The target is a GAF domain-containing protein from Actinomycetota.

Target sequence: MSTHALDALERIVDEDGGADDVLRSVVQRLVEEPEIAWAGIAFLEQGALALGPRAGTADKSRRLRTPVDFQGRSVGELWVDGRADGAFLEHVALLISAHVLIGWDTRGEYWDAS

Starting nanobody, numbered sequentially rather than by an antibody scheme: QVQLVESGGGSAQPGGSLRLSCAVSGSIDSIFSMGWFRQAPGKQRELVARIYFTTGRLNYADSVKGRFTISRDNGWNTVYLQSNSLKPEDSAVYYCNVRILNLRTRKFEHYWGQGTQVTVSS

This is the structural model for those sequences.
Amino acid sequence: MSTHALDALERIVDEDGGADDVLRSVVQRLVEEPEIAWAGIAFLEQGALALGPRAGTADKSRRLRTPVDFQGRSVGELWVDGRADGAFLEHVALLISAHVLIGWDTRGEYWDAS
Amino acid sequence: QVQLVESGGGSAQPGGSLRLSCAVSGSIDSIFSMGWFRQAPGKQRELVARIYFTTGRLNYADSVKGRFTISRDNGWNTVYLQSNSLKPEDSAVYYCNVRILNLRTRKFEHYWGQGTQVTVSS
């Protein structure tokens, strides 16, 4: 994993758009990495994970699941199919944690642009 | 109410140093990032340095890499920009920015300082 990937993801999370759009851009950027075939973000809702934004071609046999915690509170998981450094995935999970907390929760309360 | 207090600006000669500080006060749920932007006359405001409170990662504009260092005071909502090897082109108004997640509204909010002038003599 390169510092270019982390720098690109940081620019994505700096965008002022809605959290859903930011998270879609995150998964799209992740699959640009040569060893990542698929990426998805699952939201923790009422004790269950619900898969939201995703990109690429899934291969569940290669799935890596990284907890997404916001200030010690579980808010979801980052799923990647392929090969990635664990430290990189943990860093990405922290970077997106605030957006995961609010991204899916705004669909019914903030706005719903189909 | 969130307030930013900036300090540390002023004049320097080329090759000199200045240390900027920015303290955030008020009712703050969660800081996502803090950083510094600058704007010279006739130019657009540009990012100088940012620290993400979620990860601890630092981000710098290419024009300042190796010369400027952003740091955070542990346990406090204060960041510093140590600006070394100053050049005339670093002259600008430097603005502190904080991006806060408001947990009640579930929205990001930007707050800006009033700006502090940095002048590097030519």

Every structure here is a computer model, and every effect on binding is predicted from those models rather than measured.

## Mutant 1: Y52R

We begin in the binder's CDR2 with Y52R, which is predicted to bind worse than the starting design. Tyr52 rests against the target's Glu10 and Asp14 and hydrogen-bonds to Asp14. Arginine forms salt bridges with both and reaches target Leu95, but the binder's Phe32 and Arg99 lose their contacts with target Val13. Matching charges apparently does not make up for losing the ring.

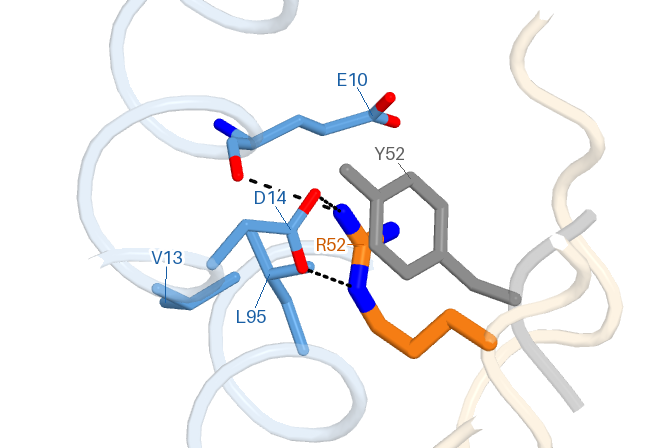
Y52R beside target Glu10, Val13, Asp14 and Leu95, with the old side chain gray, the new one orange and target residues blue. These views use one predicted model apiece and draw its polar contacts as dashes; the text counts only contacts that most of the models share.

## Mutant 2: R57Y

R57Y, also in CDR2, scores far below the starting design. Arg57 lies along the target's Leu6, Glu10 and His91, pairing its charge with Asp7 and Glu10. Tyrosine cannot make those salt bridges, but its placement in the model is too uncertain to tell us what it does instead.

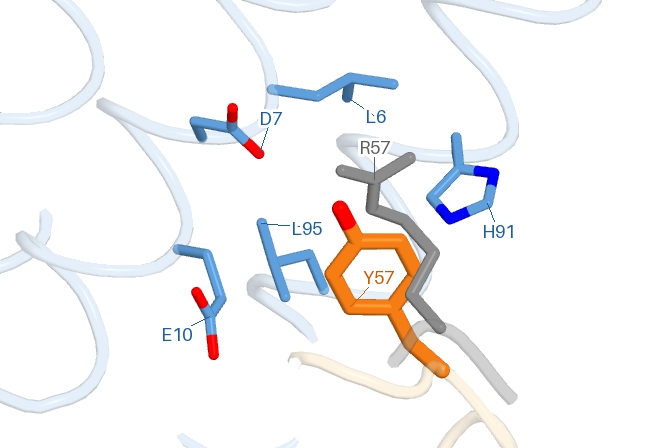
R57Y with target Leu6, Asp7, Glu10 and His91.

## Mutant 3: R106T

In CDR3, R106T is predicted to impair binding. Both the long, charged arginine and the short, neutral threonine lean on the target's Ile102, so the contacts do not explain the loss. We keep Arg106.

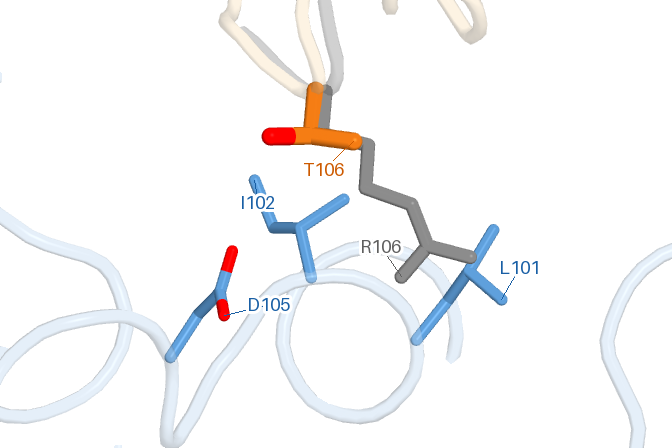
R106T near target Leu101, Ile102 and Asp105.

## Mutant 4: F32Y

F32Y adds a hydroxyl to a CDR1 ring, and the mutant scores below the starting design. Phe32 sits against the target's Val13, Ala98 and His99. Tyrosine holds on to Ala98 and His99 and hydrogen-bonds to the backbone of target Leu95, but gives up Val13. This largely nonpolar spot may be a poor home for a hydroxyl, even one with a partner.

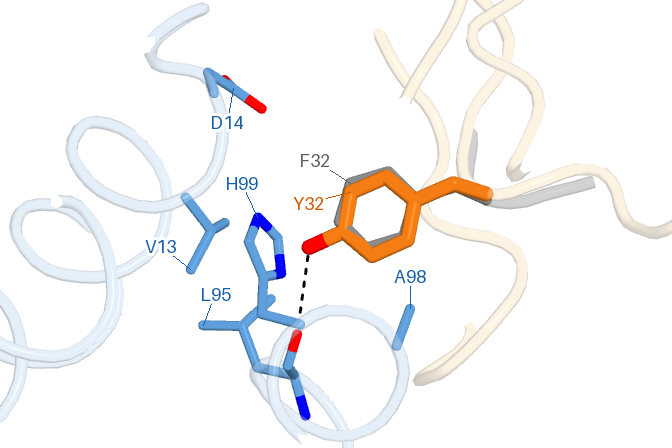
F32Y among target Val13, Leu95, Ala98 and His99.

## Mutant 5: Y52W

Back in CDR2, Y52W is predicted to bind better than the starting design. Tryptophan drops the tyrosine's hydrogen bond to target Asp14, yet still lies against Glu10 and Asp14 and extends to Val13. Meanwhile the binder's Arg99 gains a salt bridge to Asp14 and a hydrogen bond to its backbone. The broader ring probably covers this helix more fully, while arginine supplies the polar partner. This mutant becomes the current lead.

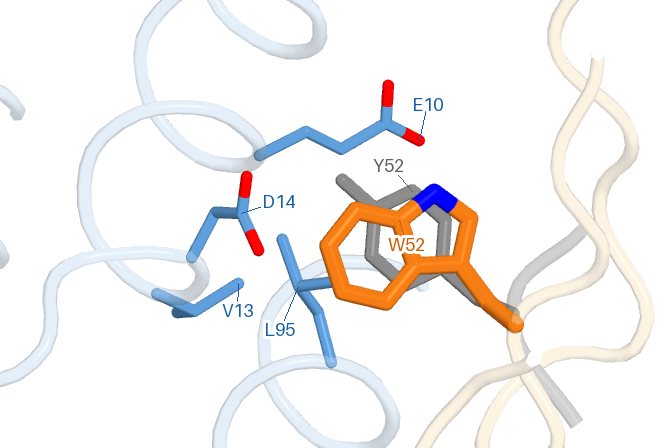
Y52W against target Glu10, Val13, Asp14 and Leu95.

## Mutant 6: W52N

With W52N, the design is predicted to bind worse than the current lead. Where tryptophan covers the target's Glu10, Val13 and Asp14, the small asparagine only grazes Asp14 and Leu95. The binder's Arg50 moves against Asp14, but Phe32 loses target Val13, Asn59 its hydrogen bond to target Glu10, and Arg99 its salt bridge to target Asp14. Together with the arginine result, this suggests that position 52 needs a broad aromatic face.

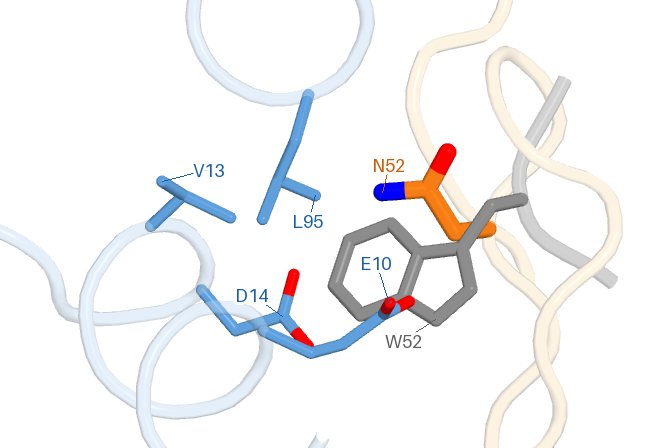
W52N with target Glu10, Val13, Asp14 and Leu95.

## Mutant 7: S30F

The CDR1 edit S30F is predicted to improve binding. Ser30 offers a hydrogen bond to the target's Gln71, whereas phenylalanine settles against both Gln71 and the neighboring Phe70. Burying nonpolar surface beside an aromatic residue is plausibly worth more than a hydrogen bond that water could also supply. The current lead now carries Y52W and S30F.

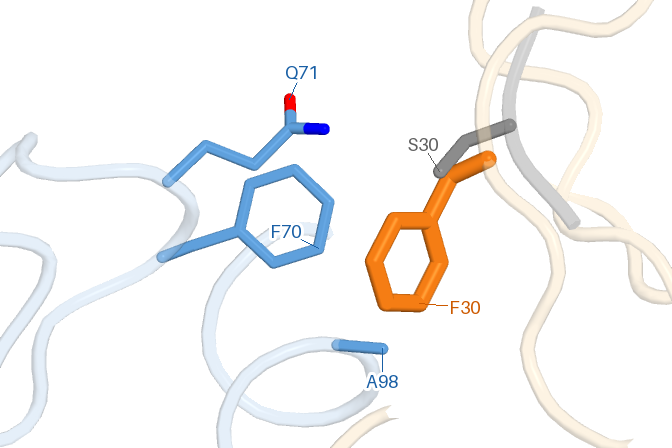
S30F next to target Phe70 and Gln71.

## Mutant 8: R50A

R50A trims a CDR2 side chain to a methyl group and scores far below the current lead. Arg50 makes a salt bridge with the target's Asp14, while alanine has no lasting contact with the target. The loss spreads: the binder's Trp52, Asn59 and Phe108 let go of target Val13, Glu10 and Ala98, respectively. Arg50 may therefore help seat the wider interface as well as pair a charge.

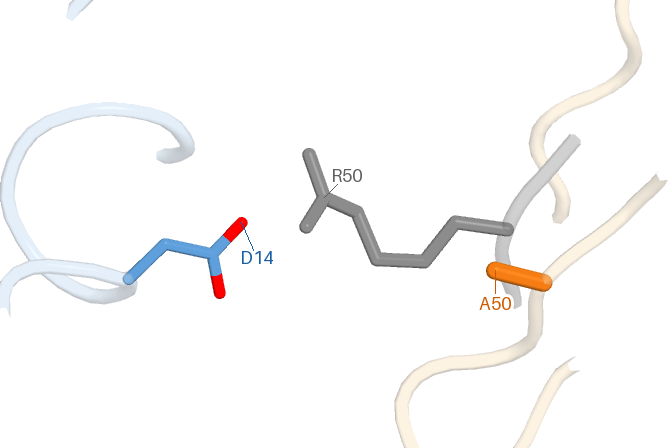
R50A opposite target Asp14.

## Mutant 9: F108Q

Next is F108Q in CDR3, which is predicted to bind much worse. Phe108 covers the target's Ala98, His99 and Ile102. Glutamine replaces that packing with hydrogen bonds to His99 and the backbone of target Val13. Elsewhere, the binder's Phe30 trades target Gln71 for Ala98, and Trp52 trades target Val13 and Asp14 for Leu95. The new polar bonds seem a poor substitute for a ring over this mostly hydrophobic patch.

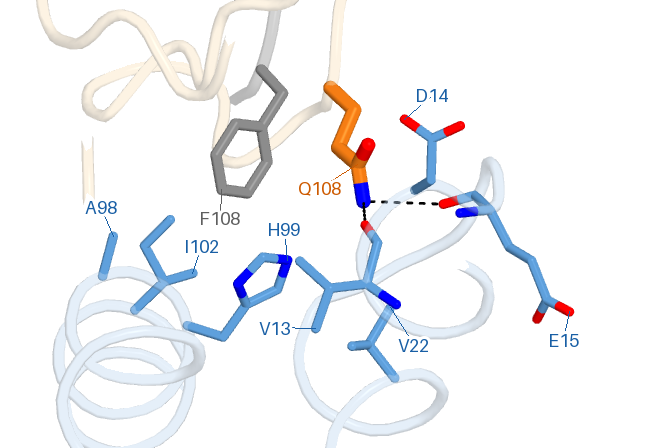
F108Q with target Val13, Ala98, His99 and Ile102.

## Mutant 10: T54L

T54L, in CDR2, scores about level with the current lead. Thr54 only brushes the target's Leu94, Leu95 and Ser97, while leucine reaches target Phe70. An added hydrophobic contact, then, does not guarantee a predicted gain, and Thr54 stays.

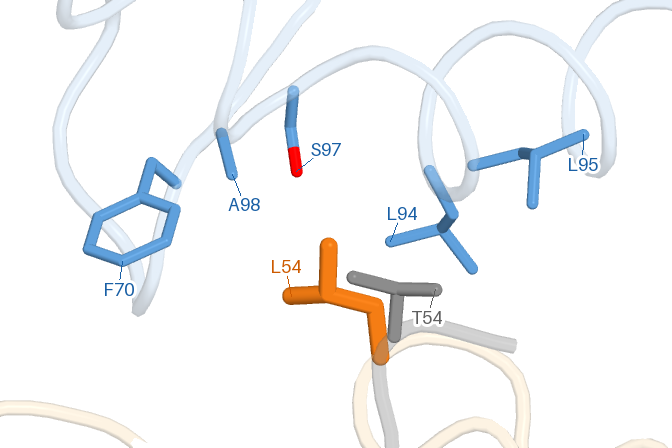
T54L near target Phe70, Leu94, Leu95 and Ser97.

## Mutant 11: R57T

Returning to CDR2 position 57, R57T leaves predicted binding essentially unchanged. In the current lead, Arg57 lies against the target's Leu6 and Glu10 and forms salt bridges with Asp7 and Glu10. Threonine keeps only glancing contact with Glu10 and target His91. Those salt bridges appear dispensable, perhaps because water competes for them, so their loss alone cannot account for the tyrosine result. The edit is not carried forward.

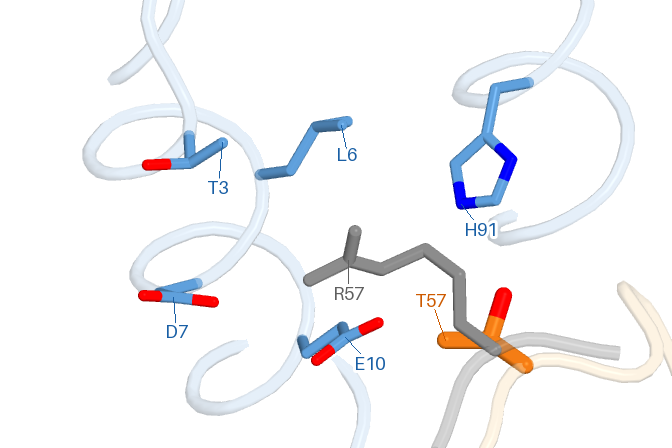
R57T alongside target Leu6, Asp7, Glu10 and His91.

## Mutant 12: F30G

Removing a CDR1 side chain with F30G is predicted to impair binding. Phe30 nestles against the target's Phe70 and Gln71, but glycine hardly reaches Phe70. The binder's Leu103 picks up target Leu101, while Arg57 loses target Leu6 and Arg99 loses its hydrogen bond to the backbone of target Val13. With serine and glycine both scoring below phenylalanine, the ring's packing looks like the useful feature.

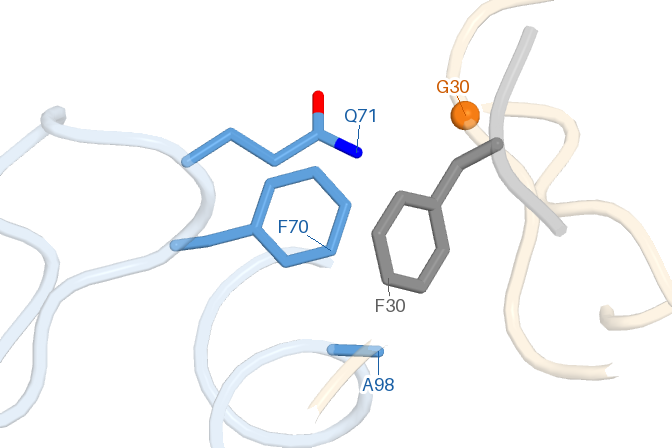
F30G beside target Phe70 and Gln71.

## Mutant 13: R57L

R57L, another CDR2 edit, is predicted to bind far worse than the current lead. Leucine gives up the arginine's contact with target Leu6 and its salt bridges to Asp7 and Glu10, and merely skims Glu10. Threonine loses much the same without a penalty, so missing contacts are not the whole story. One possibility is that this acidic patch tolerates a small polar group or a flexible positive one, but not a bulky uncharged one such as leucine or tyrosine.

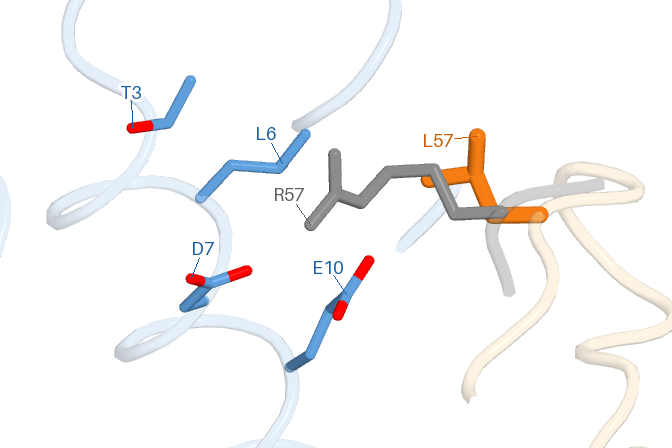
R57L facing target Leu6, Asp7 and Glu10.

## Mutant 14: L101I

In CDR3, the conservative edit L101I scores far below the current lead. The binder's Leu101 fits against the target's Ala98 and Ile102. Isoleucine keeps Ala98 but exchanges Ile102 for target Phe70. The side chains are equal in size and both hydrophobic, so shape is the likely issue: isoleucine branches closer to the backbone. Still, this modest shift in contacts does not fully explain so large a drop.

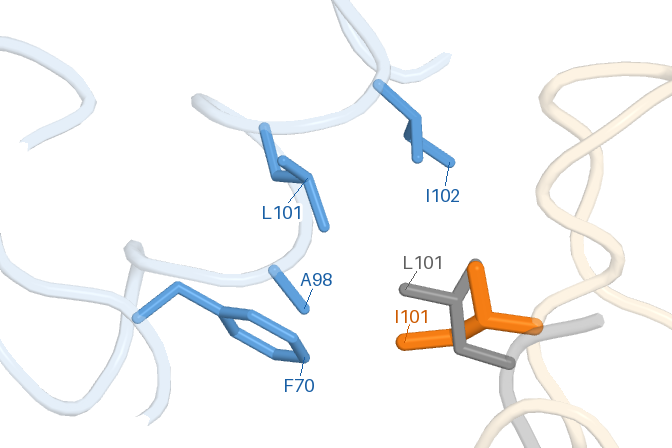
L101I among target Phe70, Ala98 and Ile102.

## Mutant 15: L101T

At the same CDR3 position, L101T is predicted to impair binding severely. Leucine's packing against the target's Ala98 and Ile102 dwindles to a faint touch on Ala98. Threonine branches early, like isoleucine, and is also shorter and more polar, so it probably leaves this hydrophobic site underfilled.

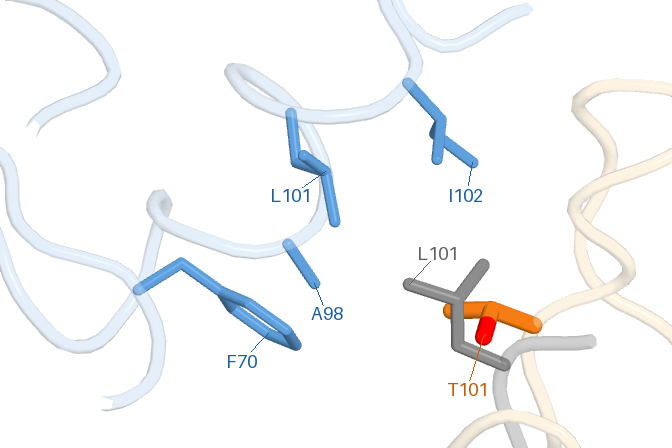
L101T with target Ala98 and Ile102.

## Mutant 16: F32Y

The CDR1 edit F32Y returns, now alongside Trp52 and Phe30, and is predicted to bind much worse than the current lead. Again tyrosine keeps the target's Ala98 and His99, hydrogen-bonds to the Leu95 backbone and loses Val13. This time the binder's Arg99 also loses its salt bridge to target Asp16, which may contribute to the steeper fall. Both backgrounds favor phenylalanine.

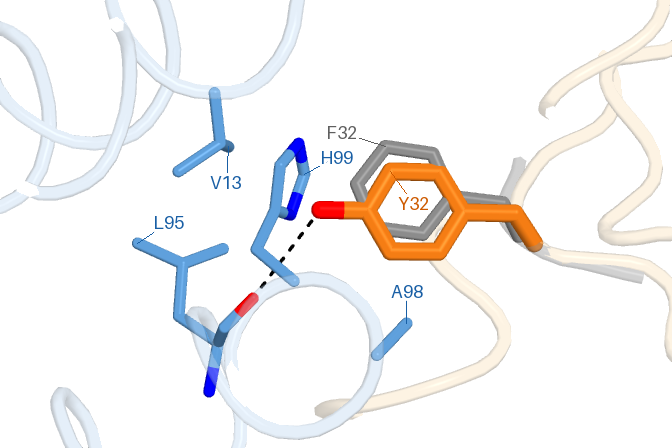
F32Y amid target Val13, Leu95, Ala98 and His99.

## Mutant 17: L101F

L101F puts a ring into CDR3, and the mutant scores far below the current lead. Phenylalanine retains leucine's contacts with the target's Ala98 and Ile102 and adds the target's Phe70 and Leu101. The binder's Trp52 also gains target Leu95. However, binder Phe32 loses target Ala98 and His99, and binder Thr55 loses target Leu94. The larger ring may push its neighbors off the helix, so all the replacements here point to a close fit for leucine's size and shape.

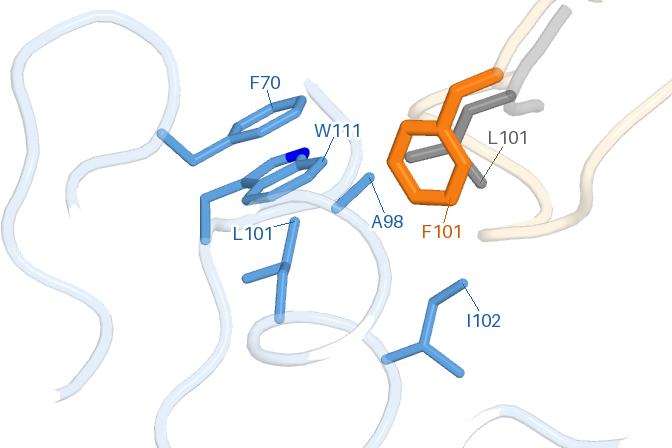
L101F against target Phe70, Ala98, Leu101 and Ile102.

## Mutant 18: S33Y

S33Y, in CDR1, is predicted to bind better than the current lead. Ser33 makes no consistent contact with the target, whereas tyrosine lays its ring against target Asp14 and hydrogen-bonds to it. The binder's Trp52 shifts from Asp14 to target Leu95, while Phe32 loses target Ala98 and Arg57 no longer lies against target Glu10, though it keeps the salt bridge. Tyrosine's reach and hydroxyl seem to outweigh those losses, and the edit is kept.

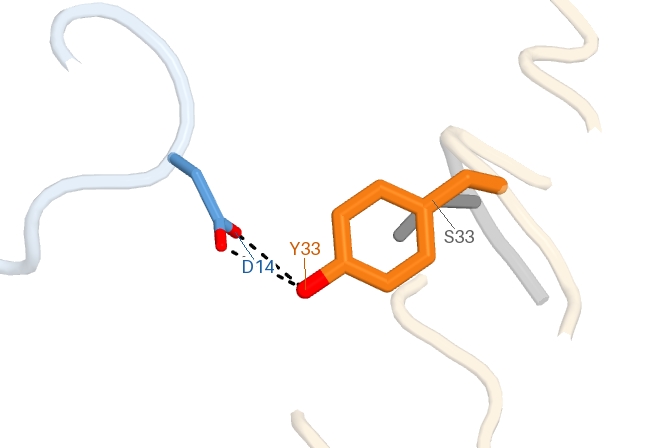
S33Y beside target Asp14.

## What this target wants

The best design overall combines Y52W, S30F and S33Y. It scores far above the starting nanobody, and its interface is modelled with confidence.

Final sequence: QVQLVESGGGSAQPGGSLRLSCAVSGSIDFIFYMGWFRQAPGKQRELVARIWFTTGRLNYADSVKGRFTISRDNGWNTVYLQSNSLKPEDSAVYYCNVRILNLRTRKFEHYWGQGTQVTVSS

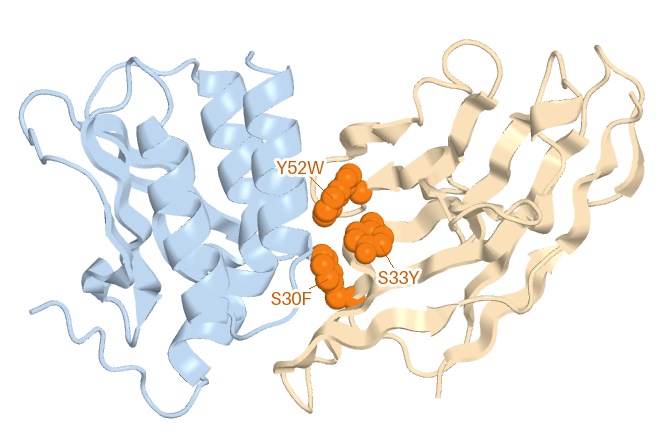
The whole final complex, with the target pale blue, the binder pale orange and the side chains that differ from the start as orange spheres.

Around the target's acidic stretch from Glu10 to Asp16, the predictions favor positive charges working together with aromatic rings. Target Asp14 is the focus, with salt bridges from the binder's Arg50 and Arg99 and a hydrogen bond from its Tyr33. Arg99 also reaches target Asp16 and the nearby backbone, though it is never edited itself. Binder position 52 does best with tryptophan, which spans the target's Glu10, Val13 and Leu95.

On the more hydrophobic surface, the predictions favor nonpolar side chains of the right shape. The binder's Phe30 meets target Phe70 and Gln71, its Phe32 meets target Val13 and His99, and its Phe108 meets target Ala98 and His99. The binder's Leu101 and Arg106 both lean on target Ile102, and both score above their replacements, with Arg106 also pairing with target Asp105 in the final model. There is more freedom at binder position 54, which takes threonine or leucine, and at 57, which takes arginine or threonine.

The predictions argue against removing the binder's Arg50, shrinking its rings at 30 or 52, making 32 or 108 more polar, reshaping its Leu101, or putting leucine or tyrosine at 57. Above all, they favor keeping well-fitted packing over trading it for a new hydrogen bond or salt bridge.